Client: My target is the DnaA N-terminal domain-containing protein from Thalassospira: MKQSTATGSIKAKDSRLTAVQSRIGSFLYATWIMPLKVRLENDTLVIAAPSAMHADAARNRFGNQLKDTFKAAELRVYVDRSE

My starting design is a 90-residue minibinder: PSKEEMEDAAKDFYEKYKTSEERLKVLSKLVTKEEAKEFKEWFKIKDKIMENDEESEENKRKLKILMEMEPKLDKSFEKALEEYREELLQ

The predicted pose of the binder on its target:
């Protein structure tokens, strides 16, 4: 059983991310969500996206669903092209 | 298959095959000819956006085309992924 979730960091096998996959489908999830690095800082869901295209999708296509799933009040997305 | 099993299969597929060409080659074996043509078009458009990765009006128009194609492709991908996963277990 997965025991720990680091504060501010969300693991790839987080049940909330799995729920997103169930709602949007495996193709959309693998394309747009899986490459994101997601963390929750207080009430803000912070997302590092690997490209401007991924950042746009996170902000504009999936933002409300991501906030709702993680119970976040706000969403902050930035581009981070590094690993 | 469970939601987690499908997630693991999708992760395996994307980690093993990195380029649009590689992914299309495998998908073409797992989907119909018509479905493969749809994936090819989607990858072509996505690759053009990635050639100049910015939030331009041109890229927004291309993204809209991708979005319109995606619901049908998602159903096709789900079926392909089930076959892919079964081949991994063999």
């Amino acid at each position: 059983m997965k025991q720990s979730t680091a504060t501010g960091s969300i693991k790839a096998k987080d049940s909330r991310l799995t729920a997103v996959q169930s709602r949007i489908g495996s193709f959309l999830y693998a394309t747009w969500i899986m490459p994101l690095k997601v963390r929750l800082e207080n009430d803000t869901l912070v997302i590092a996206a690997p490209s401007a295209m991924h950042a746009d999708a996170a902000r504009n296509r999936f933002g409300n669903q991501l906030k709702d799933t993680f119970k976040a009040a706000e969403l902050r997305v930035y581009v981070d092209r590094s690993e | 298959p469970s939601k987690e099993e499908m997630e693991d299969a999708a992760k395996d597929f994307y980690e093993k095959y990195k380029t649009s060409e590689e992914r299309l080659k495998v998908l073409s074996k797992l989907v119909t000819k018509e479905e493969a043509k749809e994936f090819k078009e989607w990858f072509k458009i996505k690759d053009k956006i990635m050639e100049n990765d910015e939030e331009s009006e041109e890229n927004k128009r291309k993204l809209k085309i991708l979005m319109e194609m995606e619901p049908k492709l998602d159903k096709s991908f789900e079926k392909a992924l089930e076959e892919y996963r079964e081949e991994l277990l063999q």

Where do they meet?

Consultant: The binder's first, third and fourth helices lie against a mostly helical target surface around Phe27, Trp32 and Met53, while a binder loop reaches toward the target's Arg59 and Arg81. All structures and changes in binding here are computed, not measured.

Client: The binder's Phe77 rests against the target's Ser26 and Phe27. With Phe77 to Ser, is binding tightened or loosened?

Consultant: Greatly loosened, by the look of the prediction. The mutant has no reliable placement on the target. Serine is probably too small and polar to cover Phe27.

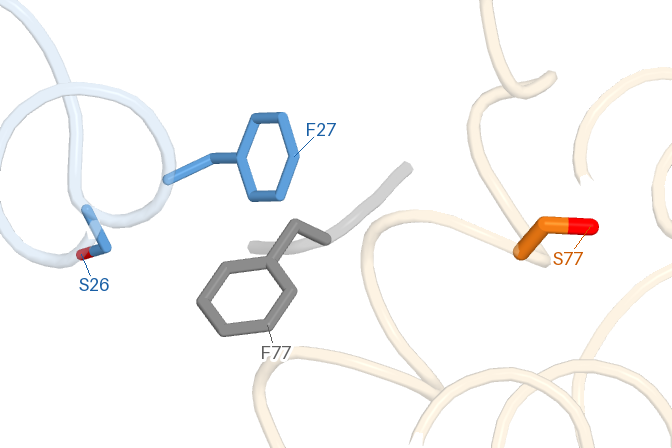
Phe77 to Ser, overlaid on the earlier design's pose, with the old side chain gray, the new one orange, and target Ser26 and Phe27 blue. Each close-up shows one of several predicted models, with close polar atoms joined by dashes; the text counts only contacts that most of the models share.

Client: The binder's loop residue Asp53 touches target Ser51, hydrogen-bonds to the backbone of Ala52 and Met53, and forms a salt bridge with Arg81. After Asp53 to Asn, does binding go down?

Consultant: Yes, it is predicted to fall sharply. Asparagine keeps only the Ser51 contact, and the bridge from binder Glu55 to target Arg59 also goes. With the shape so similar, the negative charge seems to be what matters.

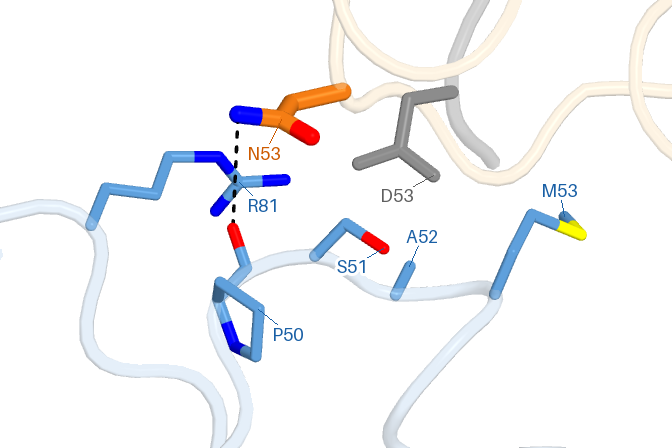
Asp53 to Asn, with target Ser51, Ala52, Met53 and Arg81.

Client: Is Phe77 to Leu, at the binder position against target Ser26 and Phe27, a neutral change?

Consultant: Yes, about neutral as modelled. Leucine meets both residues, suggesting that hydrophobic bulk suffices without a ring. The starting design remains the current lead.

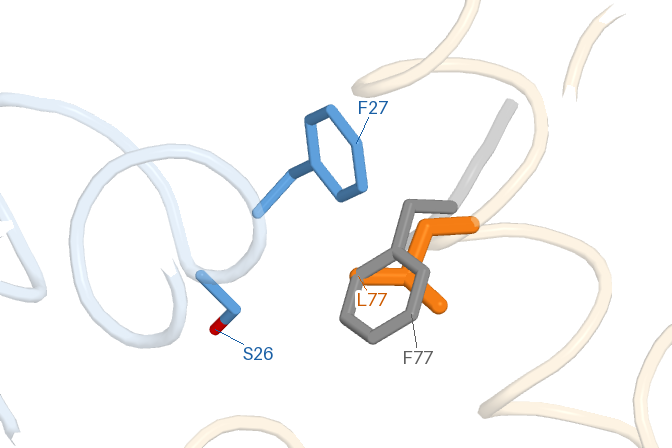
Phe77 to Leu, with target Ser26 and Phe27.

Client: Lys3, in the binder's first helix, leans on target Ser22. Does Lys3 to Glu tighten or loosen binding?

Consultant: It is predicted to tighten it, and this mutant becomes the current lead. Glutamate keeps the contact and adds a hydrogen bond to Ser22. Either that bond or the removal of a positive charge could be helping.

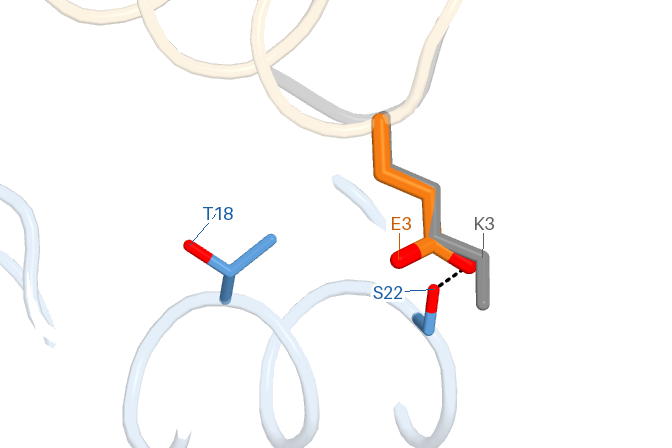
Lys3 to Glu, with target Thr18 and Ser22.

Client: The binder's Lys11 lies against target Met34. After Lys11 to Met, does binding drop?

Consultant: No, computed binding stays level. Methionine keeps Met34 and also reaches the target's Ala12 and Lys13. Either long side chain apparently serves.

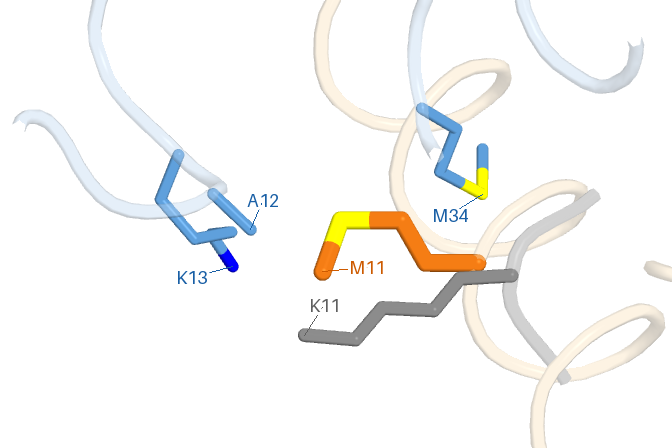
Lys11 to Met, with target Ala12, Lys13 and Met34.

Client: The binder's Ala10 only grazes target Met34. Is Ala10 to Tyr neutral?

Consultant: No, it is predicted to be highly detrimental. Tyrosine meets target Gln21 and hydrogen-bonds to Ser26, but binder Glu7 loses Gln21 and binder Glu78 loses its bond to the Ser26 backbone. The ring probably crowds its neighbours out.

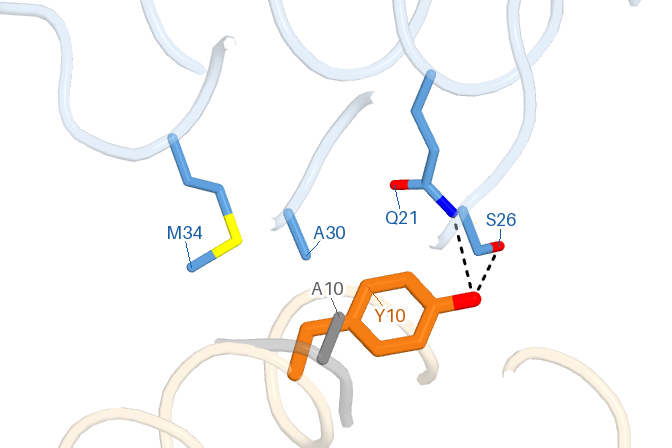
Ala10 to Tyr, with target Gln21, Ser26, Ala30 and Met34.

Client: Glu70, in the binder's fourth helix, touches target Leu28, hydrogen-bonds to Trp32 and pairs with Arg61. With Glu70 to Asp, is binding tighter or looser?

Consultant: Looser, the prediction says. Only the Leu28 contact survives. Aspartate has the same charge but is probably too short to reach Trp32 and Arg61.

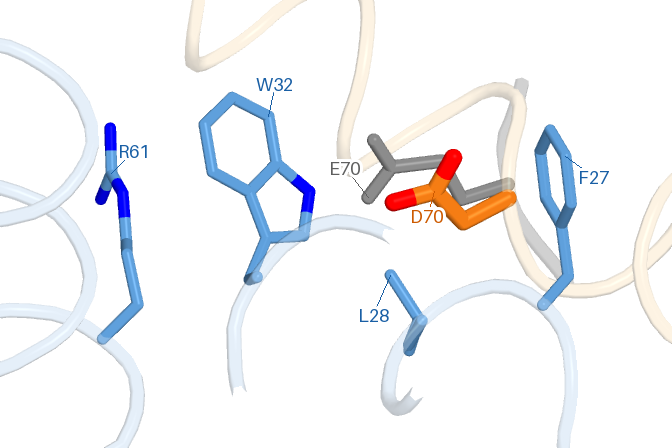
Glu70 to Asp, with target Leu28, Trp32 and Arg61.

Client: Further along that helix, Leu81 brushes target Ser26. Does binding fall after Leu81 to Arg?

Consultant: Yes, modelled binding falls. Arginine hydrogen-bonds to Ser26, but binder Glu3 and Glu7 lose their bonds to target Ser22 and Thr18. The new contact may come at the cost of shifting the first helix.

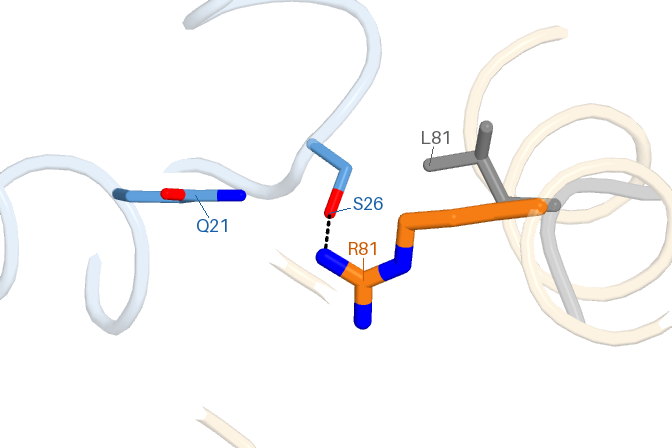
Leu81 to Arg, with target Gln21 and Ser26.

Client: The current lead's Glu3 touches and hydrogen-bonds to target Ser22. Is Glu3 to Met neutral?

Consultant: Yes, it is expected to be, so Glu3 stays. Methionine touches Ser22 without the hydrogen bond. That suggests the earlier gain owes more to removing lysine than to the bond.

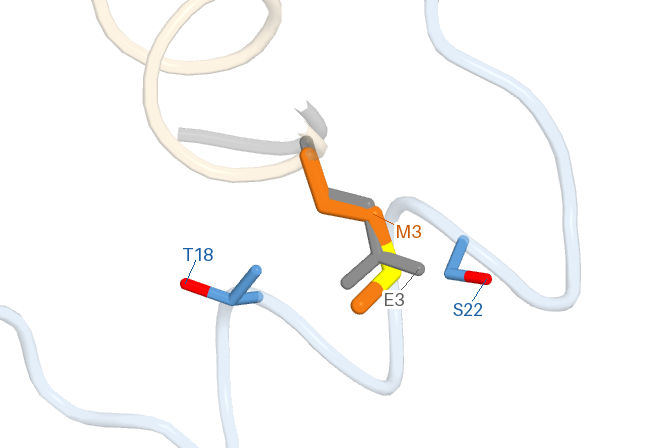
Glu3 to Met, with target Thr18 and Ser22.

Client: Back at the binder's Glu70, which engages target Leu28, Trp32 and Arg61, does Glu70 to Leu tighten or loosen binding?

Consultant: It loosens predicted binding a great deal. Leucine lies against Phe27 and Leu28 but can form neither the hydrogen bond nor the salt bridge. The position seems to need both reach and charge.

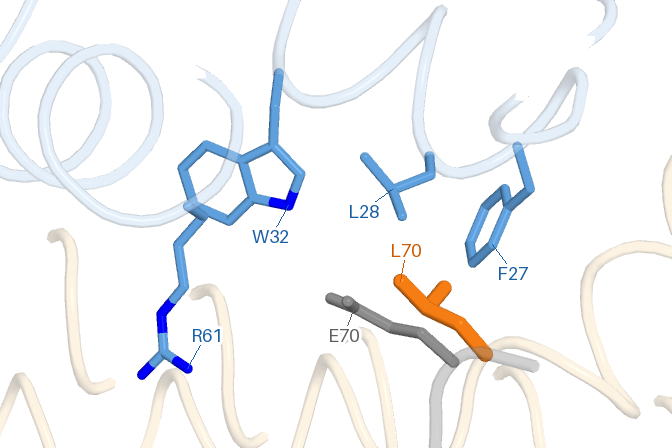
Glu70 to Leu, with target Phe27, Leu28, Trp32 and Arg61.

Client: The binder's Asp74 sits against target Gly25 and Phe27 and hydrogen-bonds to the backbone of Ser26 and Phe27. After Asp74 to Asn, does binding go down?

Consultant: No, it is predicted to go up instead, and Asn74 joins Glu3 in the current lead. Asparagine bonds to the backbone of Ile24, Ser26, Phe27 and Leu28. Its amide donates as well as accepts hydrogen bonds, which probably suits a stretch offering both carbonyl and NH groups.

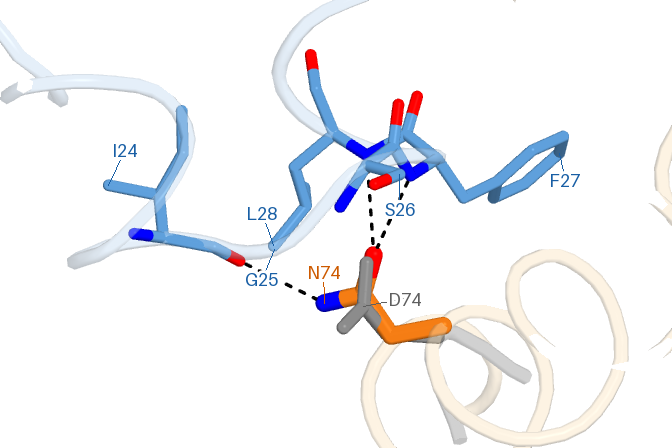
Asp74 to Asn, with target Ile24 through Leu28.

Client: Met67, also in the binder's fourth helix, lies along target Arg61. Is Met67 to Glu neutral?

Consultant: No, it is computed to be beneficial, and the current lead takes on Glu67. Glutamate keeps the contact and adds a salt bridge to Arg61. Placing a complementary charge beside the arginine is the likely advantage.

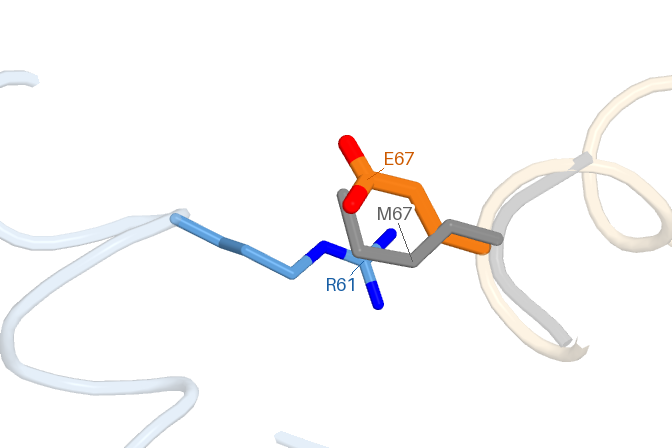
Met67 to Glu, with target Arg61.

Client: The binder's Asp53 still holds target Ser51, Ala52, Met53 and Arg81. With Asp53 to Ser, is binding tightened or loosened?

Consultant: Loosened, according to the model. Serine makes no lasting contact with the target, presumably being too short and lacking the charge.

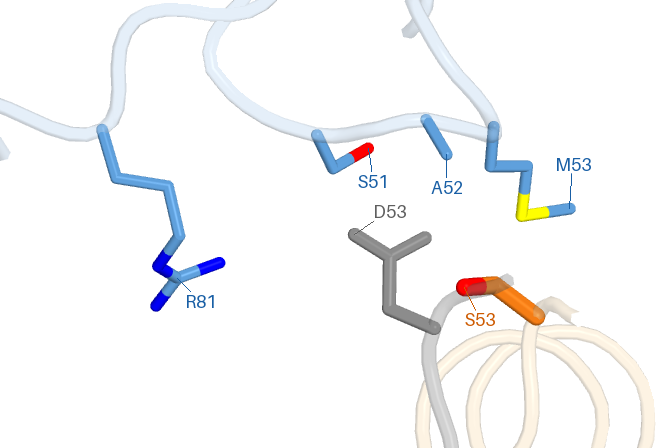
Asp53 to Ser, with target Ser51, Ala52, Met53 and Arg81.

Client: And after Asp53 to Tyr, among those same target residues, does binding decline?

Consultant: Yes, a decline is predicted. Tyrosine touches target Ala52 and Met53 and hydrogen-bonds to Asp56. Like asparagine and serine, it gives up the backbone bonds and the Arg81 bridge, and its new contacts apparently cannot compensate.

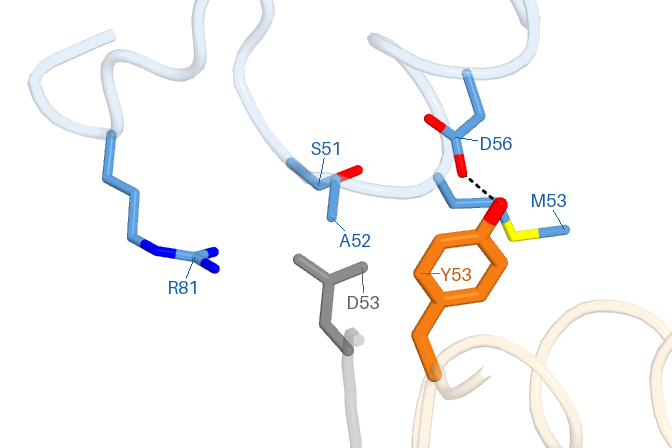
Asp53 to Tyr, with target Ala52, Met53, Asp56 and Arg81.

Client: Met6, in the binder's first helix, makes only glancing contact with target Gln21 and Ser26. Is Met6 to Tyr neutral?

Consultant: Yes, neutral in the prediction. Tyrosine stays just as peripheral, which probably explains the tolerance.

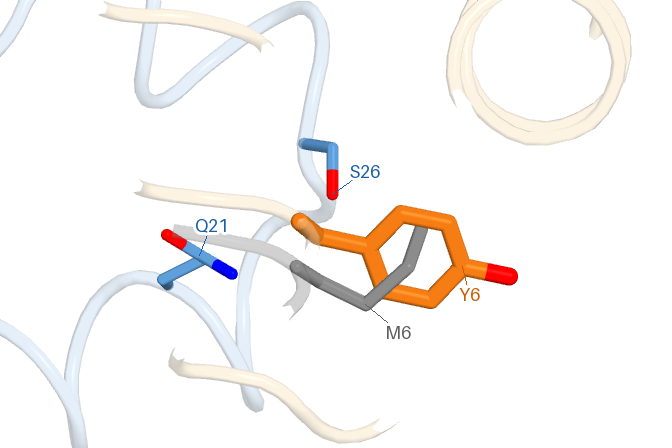
Met6 to Tyr, with target Gln21 and Ser26.

Client: The binder's Glu78 touches target Ser26 and hydrogen-bonds to its backbone. Does Glu78 to Gln tighten or loosen binding?

Consultant: Seemingly neither, as computed. Glutamine also hydrogen-bonds to Ser26, so the charge looks dispensable.

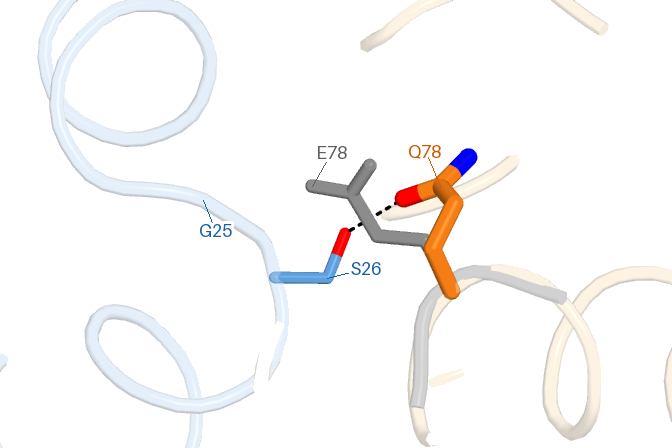
Glu78 to Gln, with target Gly25 and Ser26.

Client: In the current lead, Glu4 hardly meets target Lys13 and Thr18. After Glu4 to Ser, does binding go down?

Consultant: No, it is expected to stay level. Serine hydrogen-bonds to Lys13, but a bond at this edge seems to count for little.

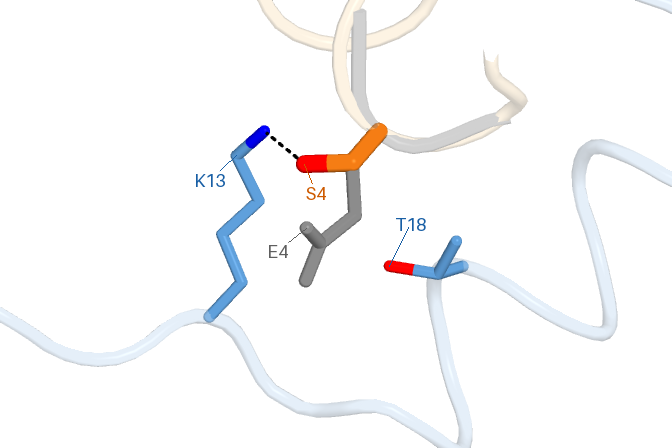
Glu4 to Ser, with target Lys13 and Thr18.

Client: Lys46, in the binder's third helix, rests on target Met53. Is Lys46 to Tyr neutral?

Consultant: Yes, roughly neutral as modelled. Tyrosine meets target Thr31 and Trp32 instead, while binder Glu67 loses its bridge to Arg61. The gains and losses may cancel.

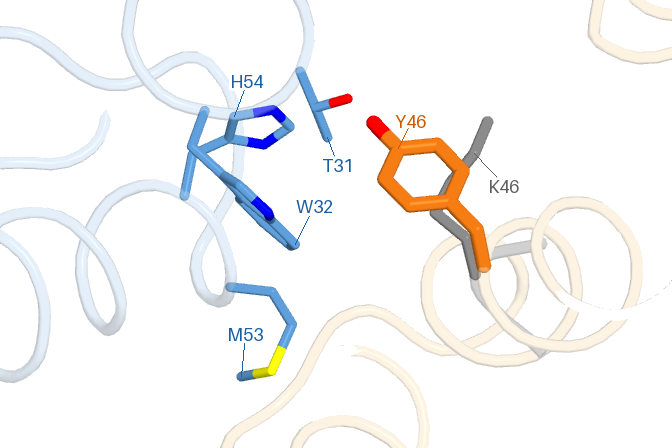
Lys46 to Tyr, with target Thr31, Trp32 and Met53.

Client: Which design comes out best overall?

Consultant: The one carrying Lys3 to Glu, Asp74 to Asn and Met67 to Glu. It is predicted to bind far better than the starting design, with a confidently modelled interface. Its sequence is: PSEEEMEDAAKDFYEKYKTSEERLKVLSKLVTKEEAKEFKEWFKIKDKIMENDEESEENKRKLKILEEMEPKLNKSFEKALEEYREELLQ

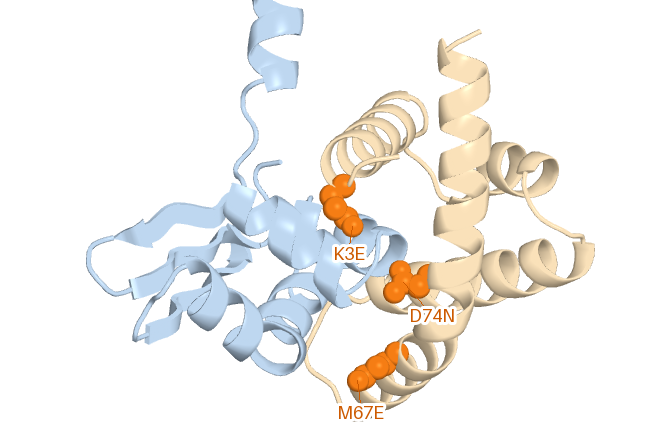
The final complex, with the target pale blue, the binder pale orange and the side chains that differ from the start as orange spheres.

Client: What does this target want from a binder?

Consultant: The predictions favor hydrophobic cover for the target's Phe27, with phenylalanine or leucine at binder position 77, supported by the unmutated Phe39, Trp42 and Leu73. They also favor precisely matched polar groups on the binder: Asp53 for the target's Arg81 and the backbone of Ala52 and Met53, Glu70 for Trp32 and Arg61, Glu67 beside Arg61, and Asn74 for the backbone from Ile24 to Leu28. Binder position 3 does better with glutamate than lysine, and methionine serves about as well. Positions 4, 6, 11, 46 and 78 tolerate the mutations tried.

The predictions argue against serine at binder position 77, removing the charge at 53, a shorter or nonpolar side chain at 70, tyrosine at 10 and arginine at 81. A new contact is worth little here if it displaces those already holding the interface.